The nanobody covers a patch of strands, loops and helix on its target, a DUF1353 domain-containing protein from a Lentisphaerota bacterium. Structures and outcomes here are all computed, with no binding measured.

Target: MATWKYLLDGDLEHWIADEAAPRFSNPWLMIERDGDGTRIRVRAGYAWDGCTGAPDLPGTRQASCLHDAVYQFAEAIGAASGWSVRAVLRWGDQLFRERMQADGAARPVVWLYFLAVRLFGYAFHAAVRRLRAWRNR

Starting nanobody: QVQLQESGGGLVQAGGSLRLSCAASGISIDGNLAAWYRQTPGKQRERIAIIANPENTWYVDSVKGRFTISRDDAKNTMYLQMNSLIPEDTAVYYCNLNKKGGPLFEEFWGRGTQVTVSS

The two are predicted to dock like this:
Amino acid sequence: MATWKYLLDGDLEHWIADEAAPRFSNPWLMIERDGDGTRIRVRAGYAWDGCTGAPDLPGTRQASCLHDAVYQFAEAIGAASGWSVRAVLRWGDQLFRERMQADGAARPVVWLYFLAVRLFGYAFHAAVRRLRAWRNR
Amino acid sequence: QVQLQESGGGLVQAGGSLRLSCAASGISIDGNLAAWYRQTPGKQRERIAIIANPENTWYVDSVKGRFTISRDDAKNTMYLQMNSLIPEDTAVYYCNLNKKGGPLFEEFWGRGTQVTVSS
């Protein structure tokens, strides 16, 4: 039986002091301008499994939610914003690092997890797309 | 072909209870996020309950404590138990499944069932 590890009890919001972001909105994820920066919102009821392939260490859980949502919708974000999918995933990886820092994750955890997603995130995303294409044949 | 079919709606007096059912065919509810929405005329459809698994549920504040979402994977059916109903709960209720994990967001809707709560 497939189960989800986490489900958001309320909207998860994060603000970053950077206007360079792919604008996007659907019923689950919003990325919009807010003042001199960008507001990201993942809506209540969103489900995810934490940090895929790694422990859920202190300060990483909410960051992994933001990251999962950007990856989940990366193709749609690219289509809506004009950004390449690779650029969207890179932005999501940076958002992941930013949120772990804001949530007080230990510095070695932040950099190790950030490096992991930078090295393997695109390959993982591409593999998921390829597996689905094969299953739909 | 995916189909979601709601049942169990109707007229009930305030303070009463109803149990809505949503039977799925052409798709398994196992592995999907299952949800109930409601809509009153002239307003946008409102998400009111979500179940990911038996221990992970979410409710909008207006129904918390009164409504309970559940699922029976063996029967491929989800349920909404509605207790302590009030006239403000009058709406068309829709079941919803969405498939997480794809590059495109994909969701399926039932046709809706009317619930009317009289004072």

Numbering runs sequentially along each chain, without an antibody scheme. Initially, CDR2 lies along target W4 and L7, framework R47 touches target W28, and CDR3 reaches target D68, Q72, F73 and R132. All mutations are in the binder.

## Trial 1

Problem: What does D30I/N56F do to the starting design?

Solution: Computed binding goes down. CDR1's D30 touched target M1, while CDR2's N56 met L7 and hydrogen-bonded to the W4 backbone. The mutant cannot be placed reliably, so contacts offer no explanation.

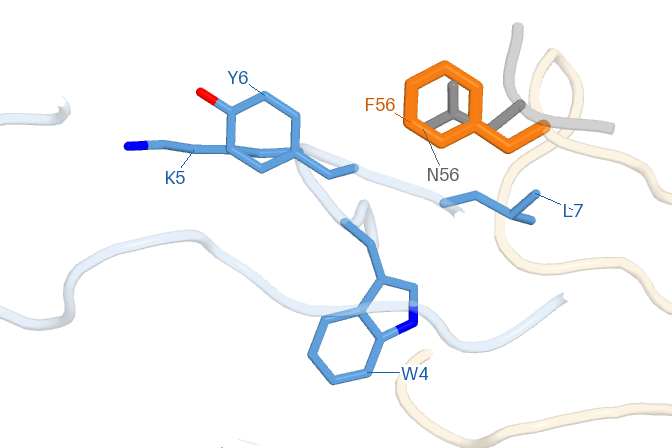
N56F beside target W4, K5, Y6 and L7, with the old side chain gray, the new orange and the target blue. These views use one predicted model apiece and draw its polar contacts as dashes; some don't hold up in repeat predictions, and the text doesn't count them.

## Trial 2

Problem: How does I50V/P103G compare with the start?

Solution: The modelled interaction gets stronger, making this the running best. In CDR2, V50 only grazes target W28 and G45, where isoleucine rested, while binder L33 gains W28. In CDR3, G103 gives up proline's contact with target E75. Glycine's flexibility may let the loop settle, but neither mutation is isolated.

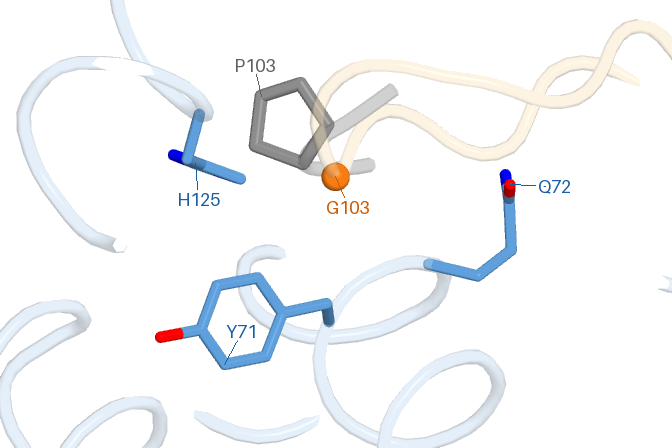
P103G near target Y71, Q72 and H125, with the old binder overlaid on the new pose.

## Trial 3

Problem: What follows from adding N56L/K99R/L104Y?

Solution: The calculation favors the trio, and it is carried forward. N56 touched only target L7, whereas leucine lies along W4 through L7, plausibly burying more surface. In CDR3, Y104 keeps target Q72 and R132 as partners but loses R129. R99 trades a backbone hydrogen bond to target R132 for an awkward closeness of positive charges.

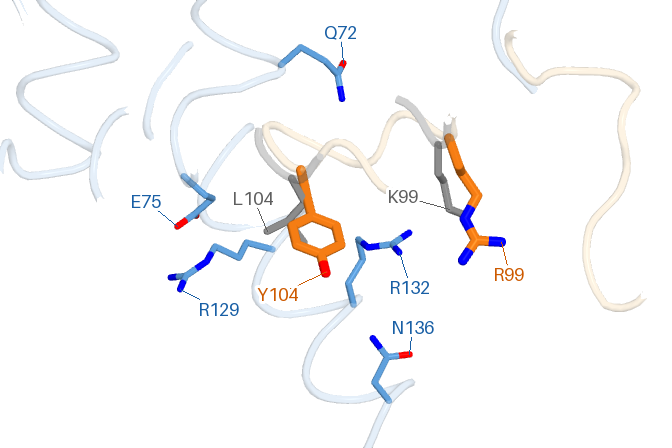
L104Y and K99R among target Q72, E75, R129 and R132.

## Trial 4

Problem: How does the running best respond to T57P/F105I?

Solution: Predicted binding falls sharply. CDR3's F105 nestled against target W28, Q72 and F73, but isoleucine reaches only A76. Position 57 still skims target L7, yet neighboring L56 loses W4 and K5, perhaps because proline distorts CDR2.

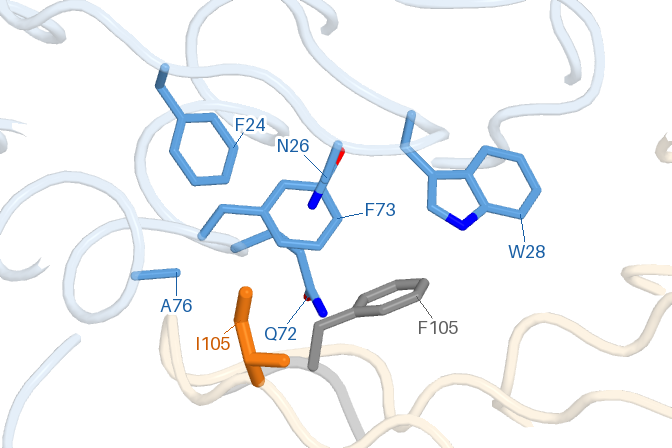
F105I with target W28, Q72, F73 and A76.

## Trial 5

Problem: What is the effect of L33Y/G103K/Y104D?

Solution: These mutations are expected to hurt. CDR1's Y33 gains hydrogen bonds to the target backbone at G45 through A47 but loses W4, and K103 leans on target E75. D104 abandons target Q72 and R132 and sits near E75, where repulsion may offset the gains.

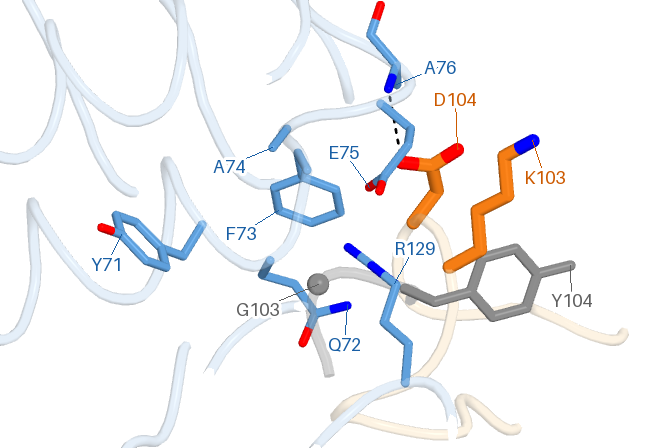
Y104D and G103K near target Q72, E75 and A76.

## Trial 6

Problem: Where does N53L/L56T/R99E lead?

Solution: The modelled interaction gets much weaker. L53 cannot make asparagine's hydrogen bond to the target W4 backbone, and the shorter T56 retains only L7. E99 removes the like-charge pairing with target R132 but hardly reaches it, so the CDR2 losses probably dominate.

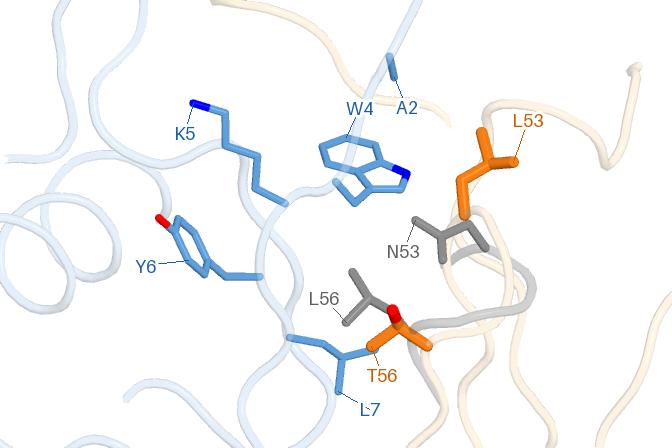
L56T and N53L along target W4 through L7.

## Trial 7

Problem: How does G31L/A52L fare?

Solution: It is strongly disfavored by the calculation. CDR1's position 31 stays at the fringe of target M1, A2 and W4. L52 keeps target W4 and adds A47, but binder L56 loses W4, K5 and L7, suggesting that extra bulk displaces CDR2.

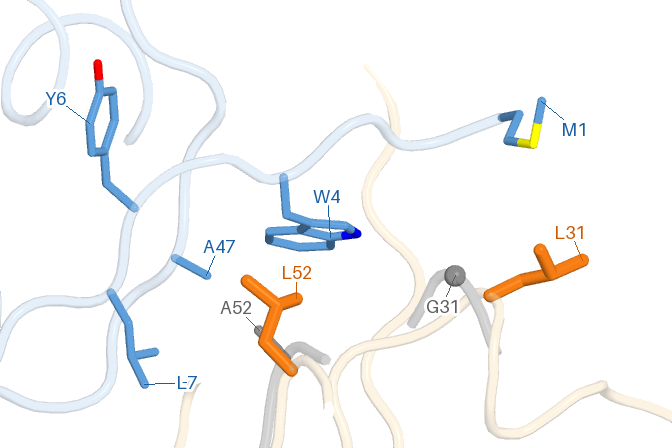
A52L and G31L near target M1, W4 and A47.

## Trial 8

Problem: What happens with W58S/G102Q?

Solution: Computed binding drops. CDR2's W58 spanned target L7, D9, A44 and G45 and bonded to the D9 backbone. Serine keeps L7 and bonds to the L8 backbone instead. Q102 reaches target F124, apparently too little to replace the broad ring.

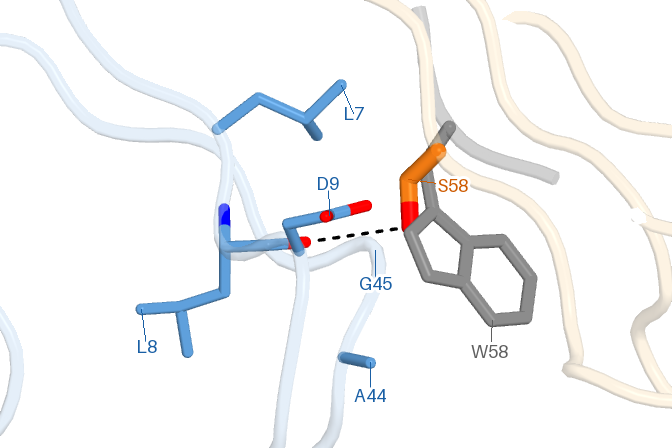
W58S with target L7, L8, D9, A44 and G45.

## Trial 9

Problem: What does A52L/Y104E bring?

Solution: It is predicted to diminish binding greatly, even though E104 forms a salt bridge with target R132. L52 still meets target W4, but binder L56 again loses it, and binder W58 loses its D9 hydrogen bond. Crowding at 52 is the recurring suspect.

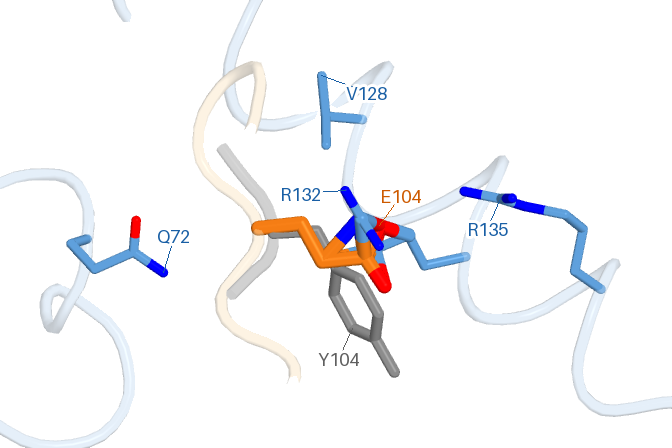
Y104E near target Q72 and R132, with the old binder overlaid on the new pose.

## Trial 10

Problem: What results from K100S/G101D in CDR3?

Solution: Computed binding holds about level, so the running best stays. S100 loses lysine's contact with target W4 and its salt bridge to D68. D101 forms bridges to target R132 and R135, which may compensate.

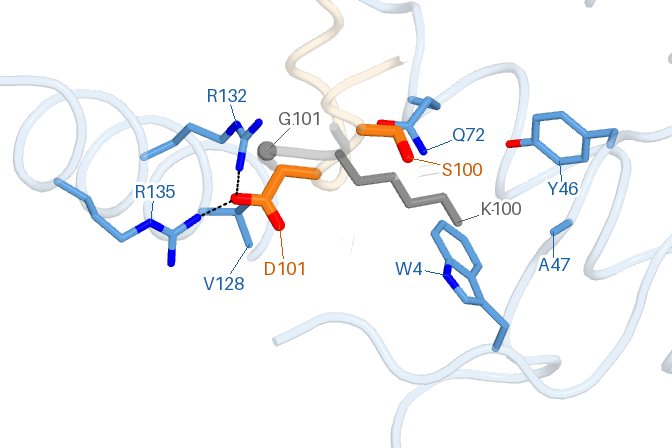
K100S and G101D with target W4, Q72, R132 and R135.

## Trial 11

Problem: And what of K100S/G101Y?

Solution: The modelled interaction is essentially unchanged, and the pair is not kept. The bridge to target D68 disappears, but S100 hydrogen-bonds to Q72, and Y101 rests against R129 and R132, far more contact than glycine made. That bridge appears replaceable.

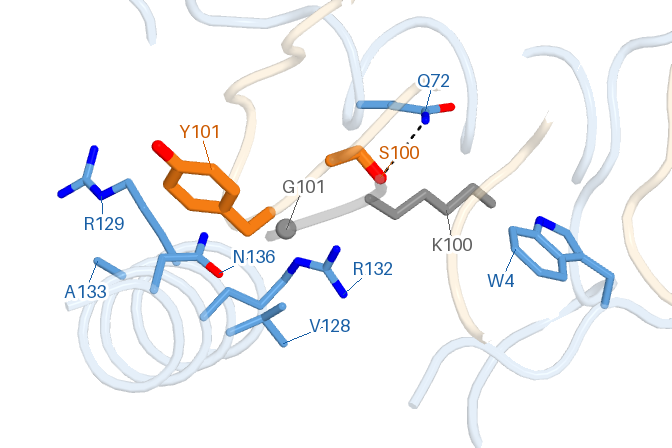
K100S and G101Y with target Q72, R129 and R132.

## Trial 12

Problem: How does Y104S/F105I change the picture?

Solution: The calculation disfavors it. S104 loses the backbone hydrogen bonds to target Q72 and the contact with R132. I105 keeps target F73 but loses W28 and Q72, with no new partner to compensate.

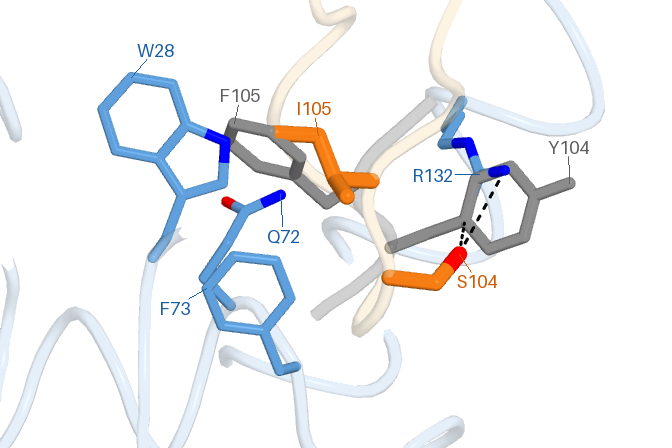
Y104S and F105I near target W28, Q72, F73 and R132.

## Trial 13

Problem: What comes of L56F/E106G?

Solution: The modelled interaction weakens. F56 covers target W4 through Y6 but misses L7, and CDR3's G106 forfeits glutamate's salt bridge to target R132. Either loss could be responsible.

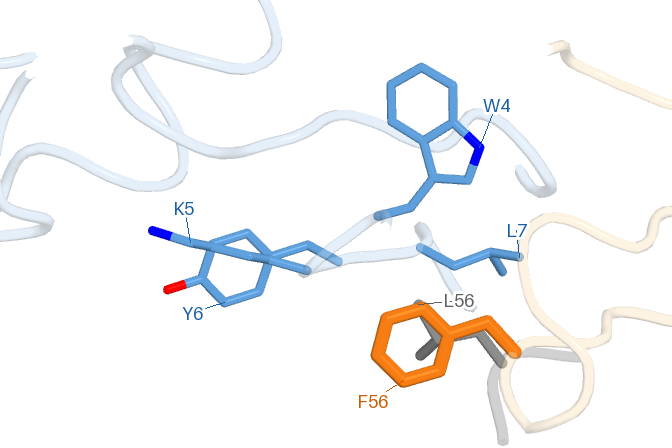
L56F along target W4 through L7.

## Trial 14

Problem: What does G31F/L33V do in CDR1?

Solution: It is expected to hurt binding. F31 settles against target M1, but the shorter V33 keeps only W4 and loses W28. Contact with the target's chain end may be a poor exchange.

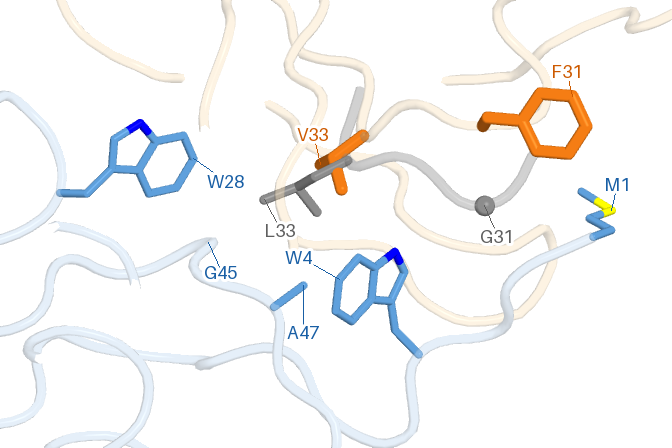
L33V and G31F near target M1, W4 and W28.

## Trial 15

Problem: How does L33Y/G102A/F105W compare?

Solution: Computed binding goes down. Y33 adds target A47 and a hydrogen bond to the G45 backbone, A102 meets F124 and V128, and W105 keeps phenylalanine's partners. These contacts do not explain the decline.

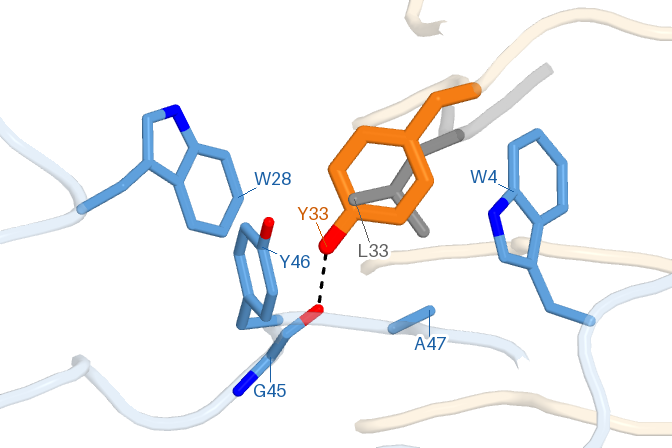
L33Y with target W4, W28, G45 and A47.

## Trial 16

Problem: What is the outcome of G102S/F105D?

Solution: The pair is predicted to boost binding and becomes the running best. D105 leaves target W28 and Q72, keeps F73 and hydrogen-bonds to N26, while binder N98 gains a hydrogen bond to W28. S102 only brushes the target. The new polar contacts may explain the gain, though neither mutation is tested alone.

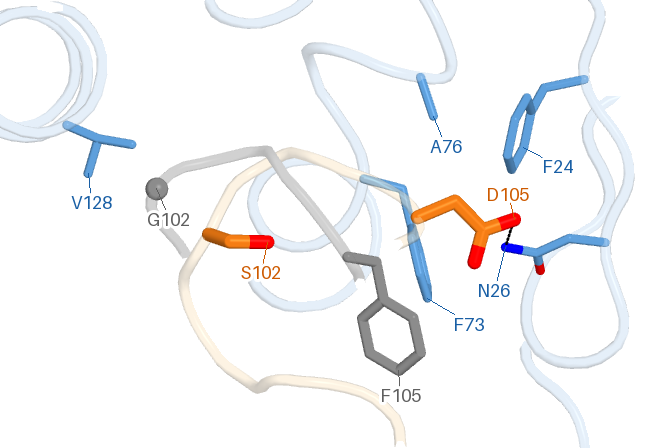
F105D and G102S near target N26, F73 and V128, with the old binder overlaid on the new pose.

## The final design

The best design carries I50V/N56L/K99R/G102S/P103G/L104Y/F105D. Its modelled interface is confident, and its predicted binding is far stronger than the start's.

Final nanobody: QVQLQESGGGLVQAGGSLRLSCAASGISIDGNLAAWYRQTPGKQRERIAVIANPELTWYVDSVKGRFTISRDDAKNTMYLQMNSLIPEDTAVYYCNLNRKGSGYDEEFWGRGTQVTVSS

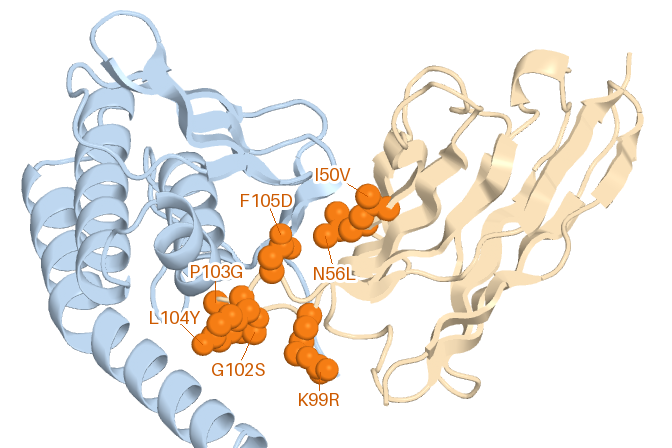
The final complex, with the target pale blue, the binder pale orange and side chains that differ from the start as orange spheres.

## What the target wants

Because mutations come in groups, these preferences are inferences. Along target W4 through D9, the predictions favor a small binder A52, a hydrogen-bonding N53, an aliphatic L56 and a broad aromatic W58. Around target W28, they favor L33 over tyrosine or valine, alongside V50 and the unchanged R47.

In CDR3, they favor a flexible G103, whose backbone bonds to target Q72 and A74 through A76, an aromatic Y104 against E75, and a short polar D105 reaching N26. Binder K100 pairs with target D68, but serine is tolerated when position 101 gains contacts with the target's arginines.

The predictions discourage bulk at binder positions 31 and 52, proline at 57, small or acidic residues at 104, and isoleucine or tryptophan at 105. New contacts seem to count for little when they loosen CDR2's hold on the target strand.